User: The target is the Holliday junction resolvase RecU from Paenibacillus.

Target sequence: MSFANRGMAFENILDYSNQMYDMKGIAIINKRPTPVKVVRKTYGKVTEGYFEKSSTVDYDGVYQGRAIMFEAKSTDQKLRFDLSNLHSHQYDYLKKCHMAGGIAFLLVDFRKQRKMYLMPFLTLRSYVEASKNGGRKSIRIEDFDIHAYEVTSGRVPVDYLKAVDKIWFTEEATAAFEDSVLPFNQTPVLK

Starting minibinder: MSRKEKKRKNKRNAENFLAMLPDNPNLNKAKDILKRLFRAVDRNDLASWRKAADELRELVKGFTAEERFIVVMFLKQIRKLARVR

Computed backbone of the complex, before any changes:
């Protein structure tokens, strides 16, 4: 199976999951189509065109009164996500969303490990800035295990909004914090 | 890997993760307290842990949920040092 076909499969599962969010009344989140610059038109049909560089992220929508924007990427690498897979304009739009108070993140499917992760923009920025200052040009899968949230099935096949609840909604973040500051010889209760 | 070598690796890993804390005004304020929590675990010092944890609890009242989540992820890494003792 080609790399492009595996990427399309991940996007299809996300599109289905977003349809189910809508059908269940949970959220409205849609993939933004890539604009086509028309070069030639015959009989009202585009006969020659090319895809414009997108000025927005792949997915956006609204969840519980909050704007959401995210980029979804699939990789065949087992051990790392290469930052070159995230184009500068995609990163810049995530940054704008975050600075405006929206929920911005990167969703990564490690296809060969069968693991998906949600990395919040603020954390992603750390890795991007390190790479600009002579650091690593990739994010290791171990770093996703530590600094991101693993996405699994739930209400929908790719239930990334479960991770959004844990990261951006105050009640759950406060509970997780209190659990994590227990004396270090005590086992935390919350997962 | 020997117990001594594992301890060195976990300490280096924790130091590296503290250096990767996002450059954000609130998180920059938390960095020194997180270093104290790391040192308390490294020295098996529960009294110092409790004091630093109380200070961190007050500081994070002004954080966003995302900023608190990031602190939690670093605390989980710091707590792993206790598992090697």
């Amino acid at each position: 199976m080609s790399f492009a076909n595996r990427g399309m499969a991940f996007e299809n599962i996300l599109d289905y999951s977003n349809q189910m969010y809508d059908m269940k009344g949970i959220a409205i989140i849609n993939k933004r189509p890539t604009p086509v610059k028309v070069v030639r038109k015959t009989y009202g049909k585009v006969t020659e065109g090319y895809f414009e560089k997108s000025s927005t992220v792949d997915y956006d929508g609204v969840y519980q009164g909050r704007a959401i924007m995210f980029e979804a990427k699939s990789t065949d690498q087992k051990l790392r996500f290469d930052l070159s897979n995230l184009h500068s304009h995609q990163y810049d739009y995530l940054k704008k969303c975050h600075m405006a108070g929206g929920i911005a993140f990167l969703l990564v499917d490690f296809r060969k490990q069968r693991k998906m992760y949600l990395m919040p923009f603020l954390t992603l920025r750390s890795y991007v800035e390190a790479s600009k200052n002579g650091g690593r040009k990739s994010i290791r899968i171990e770093d996703f295990d530590i600094h991101a949230y693993e996405v699994t099935s739930g209400r929908v096949p790719v239930d990334y909004l479960k991770a959004v609840d844990k990261i951006w909604f105050t009640e759950e973040a406060t509970a997780a914090f209190e659990d994590s500051v227990l004396p270090f010889n005590q086992t935390p209760v919350l997962k | 890997m020997s117990r001594k070598e594992k301890k060195r690796k976990n300490k280096r890993n924790a130091e590296n993760f503290l250096a990767m804390l996002p450059d954000n005004p609130n998180l920059n304020k938390a960095k020194d307290i997180l270093k104290r929590l790391f040192r308390a675990v490294d020295r098996n010092d529960l009294a110092s842990w409790r004091k630093a944890a109380d200070e961190l609890r007050e500081l994070v009242k002004g954080f966003t949920a995302e900023e608190r989540f990031i602190v939690v992820m670093f605390l989980k890494q710091i707590r792993k040092l206790a598992r090697v003792r």

All structures and binding outcomes discussed here are computed, not measured.

What does mutating the binder's Met73 to Trp do?

Reply: Predicted binding is unchanged. On helix 4, Trp keeps Met's contact with target Ile146 and adds a hydrogen bond to its backbone, but neighbouring binder Phe74 loses target His147. The starting design remains the parent, on which variants are built and against which they are compared.

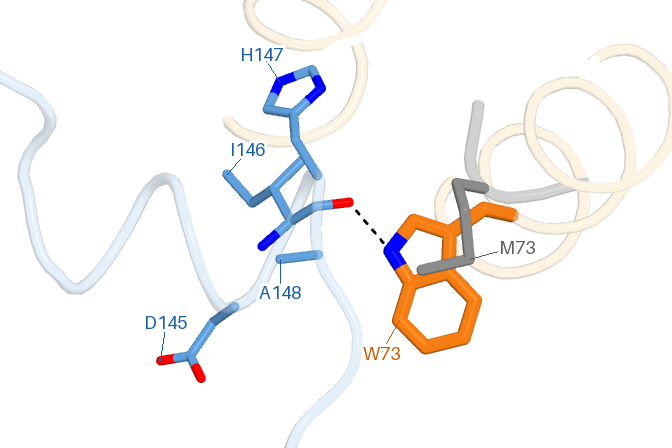
Met73 to Trp near target Ile146 and His147, with the old side chain gray, the new one orange and target residues blue. Throughout, dashed lines are the polar contacts of just the one model drawn; the description keeps to bonds found in a majority of the models.

User: And Phe69 to Thr?

Reply: Predicted affinity stays about level, so Phe stays. Both side chains reach from helix 4 to target Tyr149 and Ile167. Thr also hydrogen-bonds to the backbone of target Lys166 and Ile167, perhaps offsetting the loss of the ring.

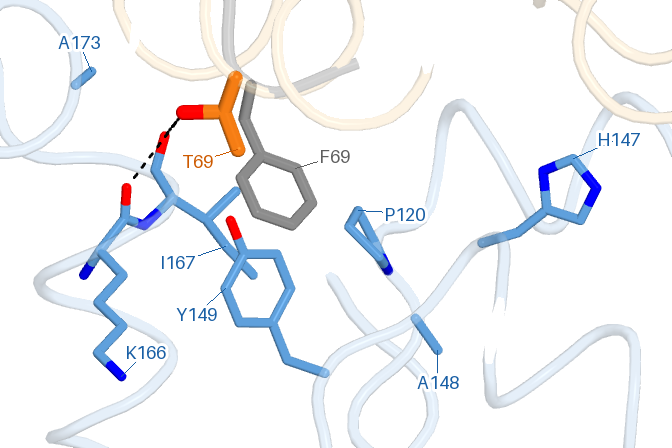
Phe69 to Thr, with target Tyr149, Lys166 and Ile167.

User: What about Arg57 to Lys, on helix 3?

Reply: Predicted affinity decreases. Arg lies against target Phe177 and forms a salt bridge with Glu178. Lys touches target Phe177 and Val181 but loses the bridge, suggesting that positive charge alone is not enough without Arg's reach and geometry.

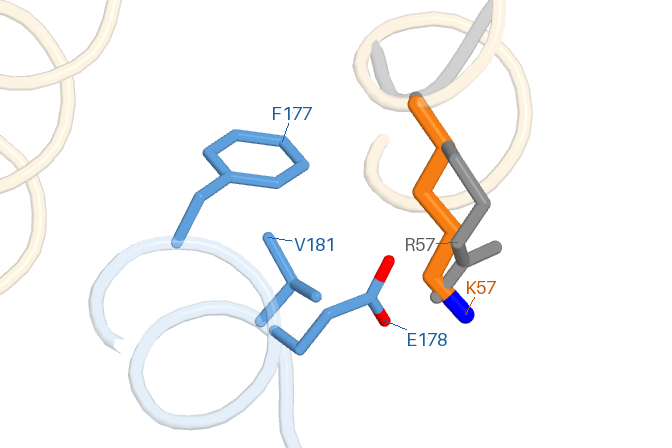
Arg57 to Lys beside target Phe177, Glu178 and Val181.

User: How does Arg79 to Met fare?

Reply: The modelled interface deteriorates sharply. From helix 4, Arg hydrogen-bonds to the backbone of target Ser180, Leu182, Pro183 and Gln186 and rests against Pro188. Met touches target Phe184 and Thr187 instead. Its side chain cannot donate hydrogen bonds, which probably explains the loss.

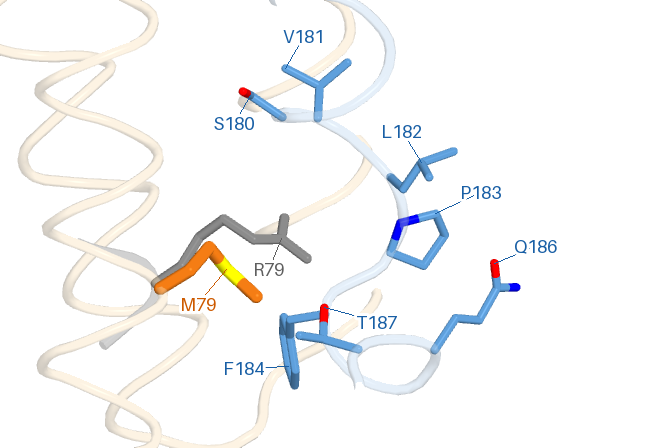
Arg79 to Met, with target Ser180 through Phe184, Gln186 and Thr187.

User: What happens with Leu75 to Gln?

Reply: This variant is predicted to bind more weakly. Leu, on helix 4, contacts target Phe177 and Ser180. Gln gains a hydrogen bond to that serine's backbone, while binder Arg79 loses its own. Contact with the aromatic ring also disappears, apparently a poor trade.

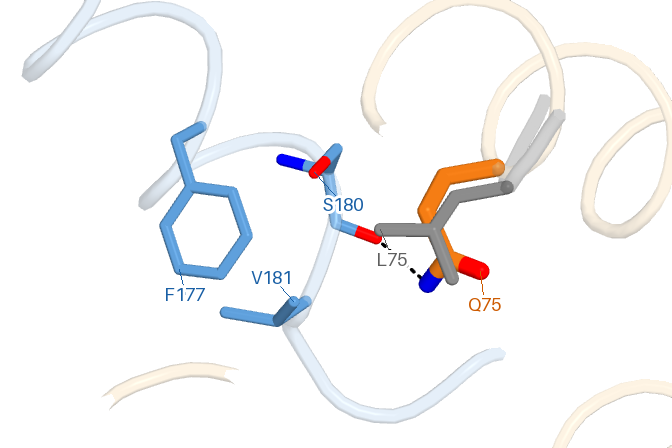
Leu75 to Gln near target Phe177, Ser180 and Val181.

User: And Val41 to Arg, on helix 2?

Reply: Predicted binding is reduced. Either residue touches target Phe184, but binder Trp49 loses target Pro183 and binder Met73 loses target Ile146. A compact nonpolar side chain may suit this spot better than a long charged one.

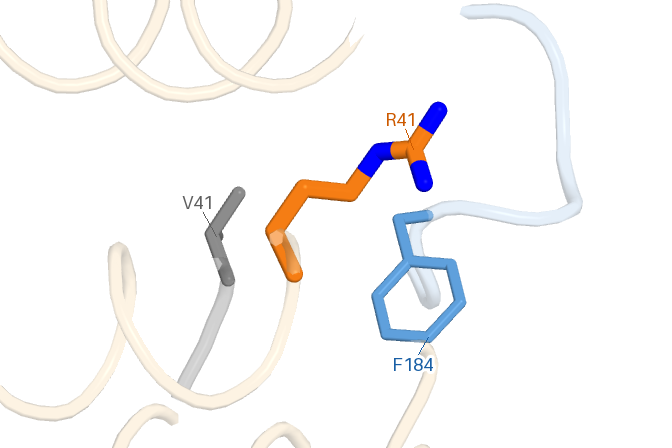
Val41 to Arg beside target Phe184.

User: Does Arg50 to Val change anything?

Reply: Predicted binding is essentially unchanged, and the mutation is not kept. This helix 3 Arg only grazes target Pro183, and Val makes no lasting contact, so little seems to be at stake.

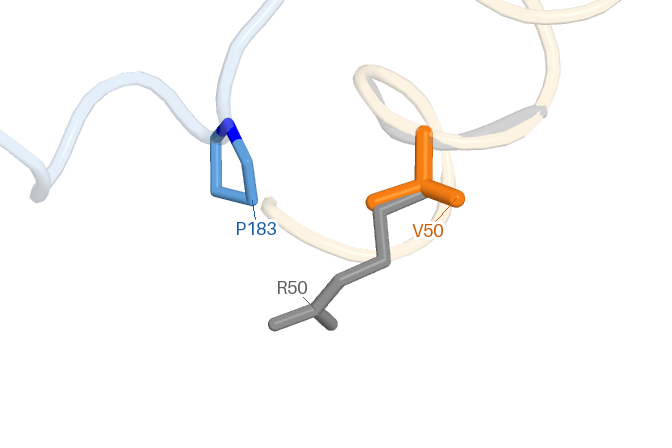
Arg50 to Val, with target Pro183.

User: What about Trp49 to Tyr?

Reply: The modelled interface improves, and this variant becomes the parent. On helix 3, Tyr preserves Trp's hydrogen bonds to the backbone of target Val181 and Leu182 and its packing against Val181, Pro183 and Phe184. It also nestles against target Leu182, so the smaller ring may fit this loop better. Among other shifts, binder Leu75 gains target Val181, and binder Arg68 hydrogen-bonds to target Thr174.

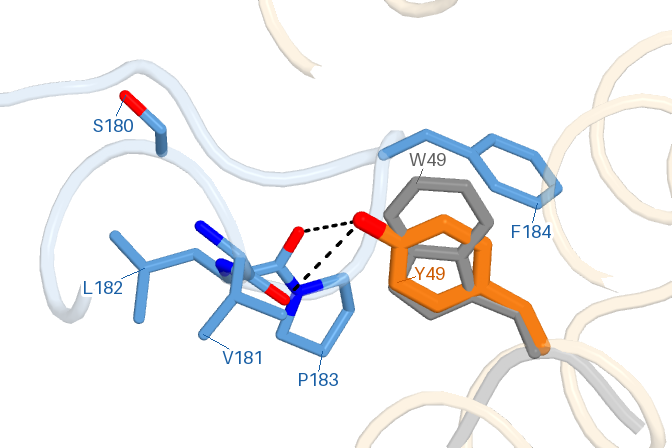
Trp49 to Tyr alongside target Ser180 through Phe184.

User: And Tyr49 to Leu?

Reply: That is predicted to weaken binding, so Tyr stays. Leu retains only the contact with target Phe184, losing both backbone hydrogen bonds. The position seems to favor an aromatic ring bearing a polar group, which Trp and Tyr both supply.

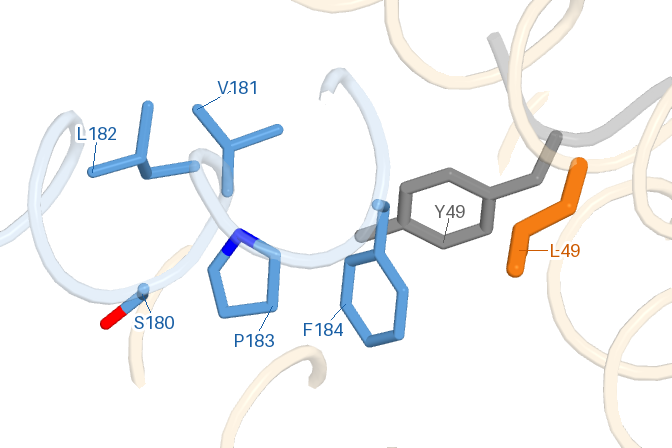
Tyr49 to Leu alongside target Ser180 through Phe184.

User: What does Ile70 to Asn do?

Reply: Predicted affinity decreases greatly. Ile, on helix 4, sits against target Leu122, whereas Asn merely brushes Leu122 and Thr123. A polar amide is probably a poor cover for this hydrophobic spot.

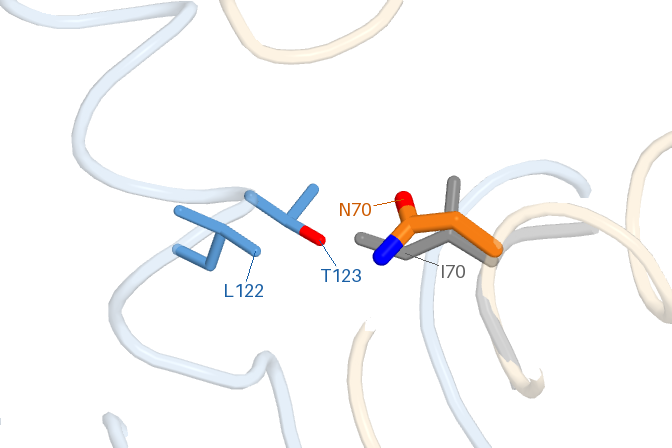
Ile70 to Asn near target Leu122 and Thr123.

User: How about Leu46 to Arg?

Reply: The modelled interface deteriorates. Leu, on helix 3, touches target Phe184 and Asn185, and Arg keeps only the former. Nearby binder Tyr49 also loses its hydrogen bond to target Val181, suggesting that the longer, charged side chain disturbs the local fit.

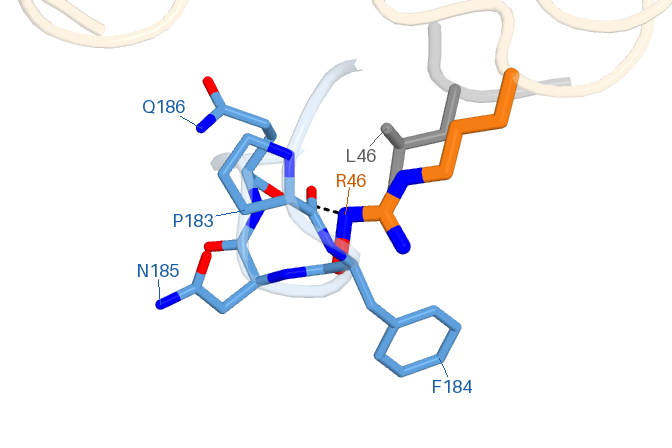
Leu46 to Arg, with target Pro183 through Gln186.

User: What happens with Arg57 to Ile?

Reply: Predicted binding is reduced. Ile contacts target Phe177 and Val181, as Lys does, and cannot form Arg's salt bridge with target Glu178. Both replacements lose that bridge, which supports the inference that it matters.

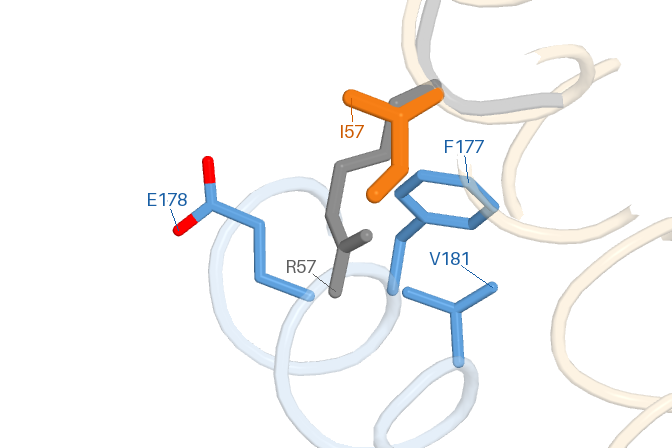
Arg57 to Ile beside target Phe177, Glu178 and Val181.

User: And Phe17 to Gln, on helix 1?

Reply: The variant is predicted to bind much more weakly. Like Phe, Gln touches target Ile146 and His147, and it adds hydrogen bonds to Asp143 and His147. These apparently cannot replace a broad nonpolar ring, perhaps because an amide must shed water to make them. Binder Tyr49 and Arg79 each lose a hydrogen bond too.

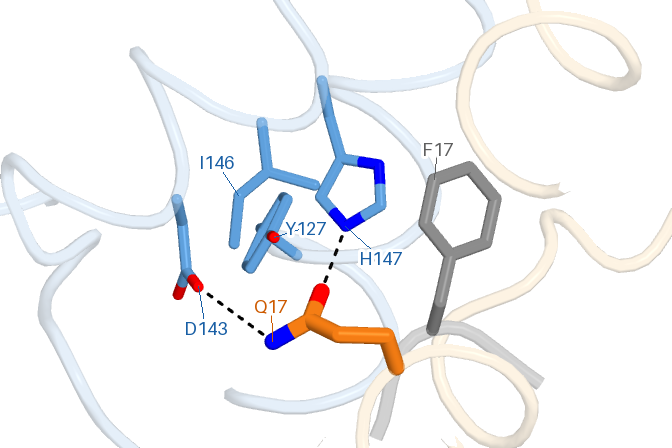
Phe17 to Gln, with target Tyr127, Asp143, Ile146 and His147.

User: What about Leu75 to Gly?

Reply: Predicted affinity decreases. Gly gives up Leu's contacts with target Phe177, Ser180 and Val181, and binder Arg57 loses its salt bridge. Gly may also loosen the helix. Together with the Gln variant, this points to a need for hydrophobic bulk here.

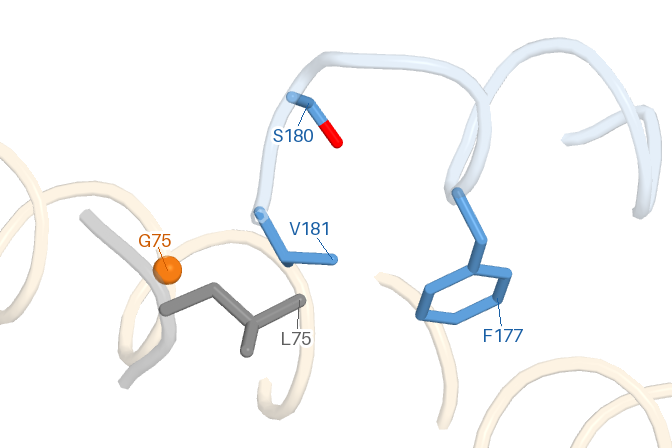
Leu75 to Gly near target Phe177, Ser180 and Val181.

User: How does Asn24 to Thr fare?

Reply: It is predicted to strengthen binding, and it joins Tyr49 in the parent. In the design it replaces, this loop Asn only skims target Leu122 and Arg125. Thr settles against that leucine, plausibly because its methyl group offers a small nonpolar surface.

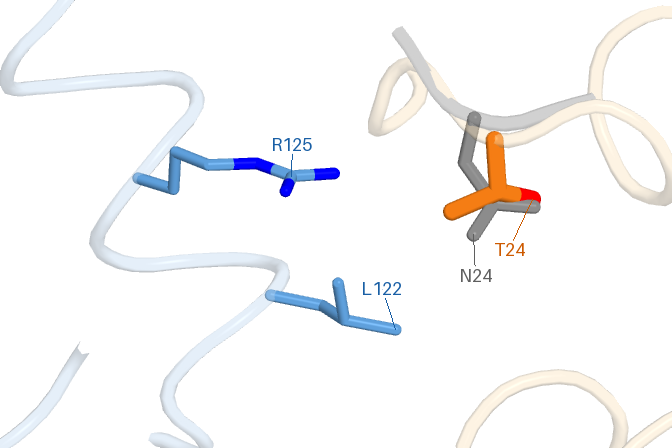
Asn24 to Thr beside target Leu122 and Arg125.

User: And Arg68 to Ile?

Reply: Predicted affinity increases, so this mutation is carried forward too. On helix 4, Arg's hydrogen bond to target Thr174 gives way to Ile packing against target Ala173 and Phe177. This likely extends the hydrophobic cluster that binder Val71, Val72 and Leu75 help form around that ring.

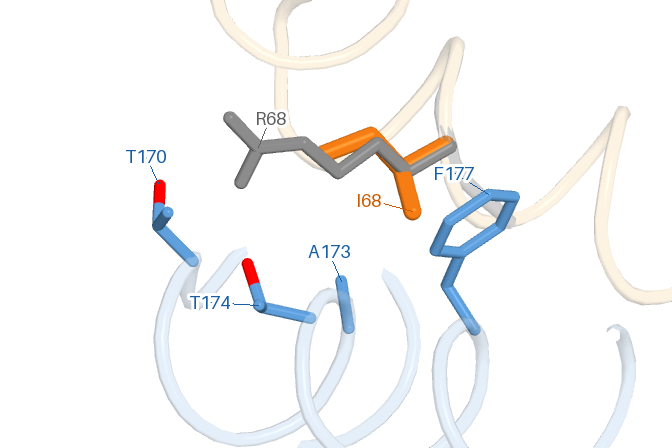
Arg68 to Ile, with target Ala173, Thr174 and Phe177.

User: What does Asp23 to Pro do?

Reply: Predicted binding stays about the same, and the parent keeps Asp. The backbone of this loop residue hydrogen-bonds to target Arg125, while Pro only grazes target Ser126. The contacts do not explain why losing the bond costs so little.

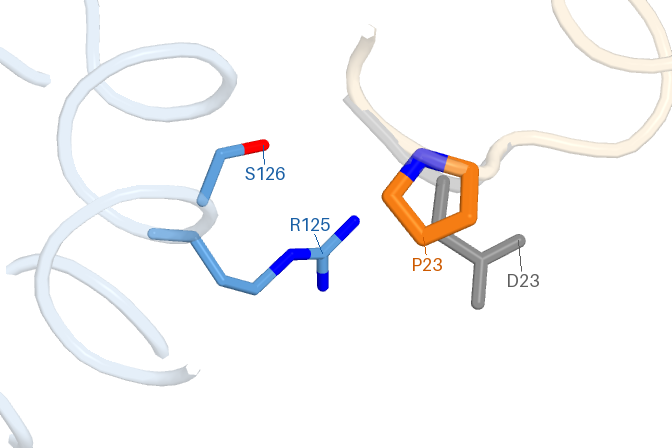
Asp23 to Pro near target Arg125 and Ser126.

User: And Asn13 to Gln?

Reply: Predicted affinity holds steady, so Asn stays. Both amides reach from helix 1 to target Ile146, and the extra length brings no new contact.

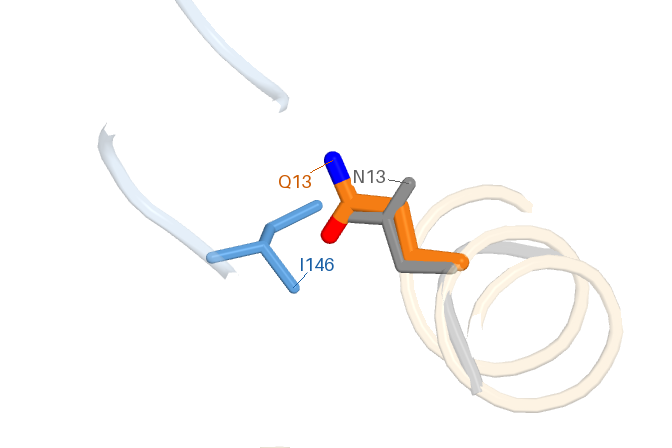
Asn13 to Gln beside target Ile146.

User: Which design ranks highest overall?

Reply: The one combining Trp49 to Tyr, Asn24 to Thr and Arg68 to Ile. It is predicted to bind far more tightly than the start, with a confidently modelled interface.

Its sequence: MSRKEKKRKNKRNAENFLAMLPDTPNLNKAKDILKRLFRAVDRNDLASYRKAADELRELVKGFTAEEIFIVVMFLKQIRKLARVR

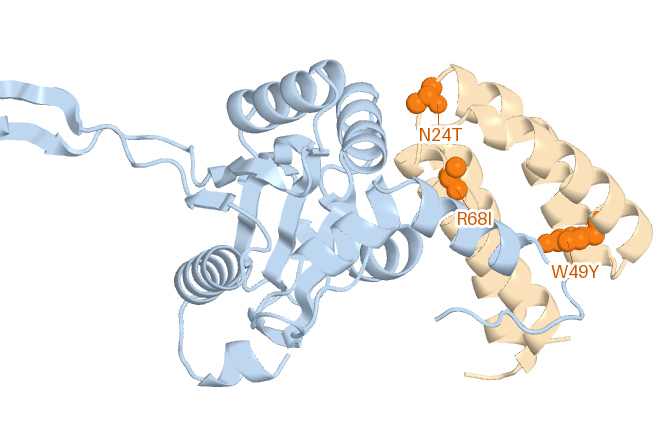
The final complex, with the target pale blue, the binder pale orange and side chains that differ from the start as orange spheres.

User: What does this target want from a binder?

Reply: The predictions favor nonpolar cover at several patches. Target Phe177 suits aliphatic side chains such as binder Ile68 and Leu75. Target Leu122 suits binder Ile70, helped by Thr24, and target Ile146 and His147 suit the ring of binder Phe17. Around target Phe184, binder Val41 and Leu46 are both preferred to Arg.

The favored polar contacts are specific: binder Arg79 and Tyr49 hydrogen-bond to the target backbone around Leu182, and binder Arg57 pairs with target Glu178. Binder Glu66 also makes several hydrogen bonds, though no variant tests it. Binder positions 13, 23, 50, 69 and 73 each tolerate the one replacement tried.

Above all, the predictions argue against replacing binder Phe17 or Ile70 with polar amides, or giving up Arg79's hydrogen bonds. They also disfavor losing the salt bridge, the hydrogen-bonding ring at binder position 49 or the hydrophobic bulk at 75. An added hydrogen bond does not by itself mean higher predicted affinity.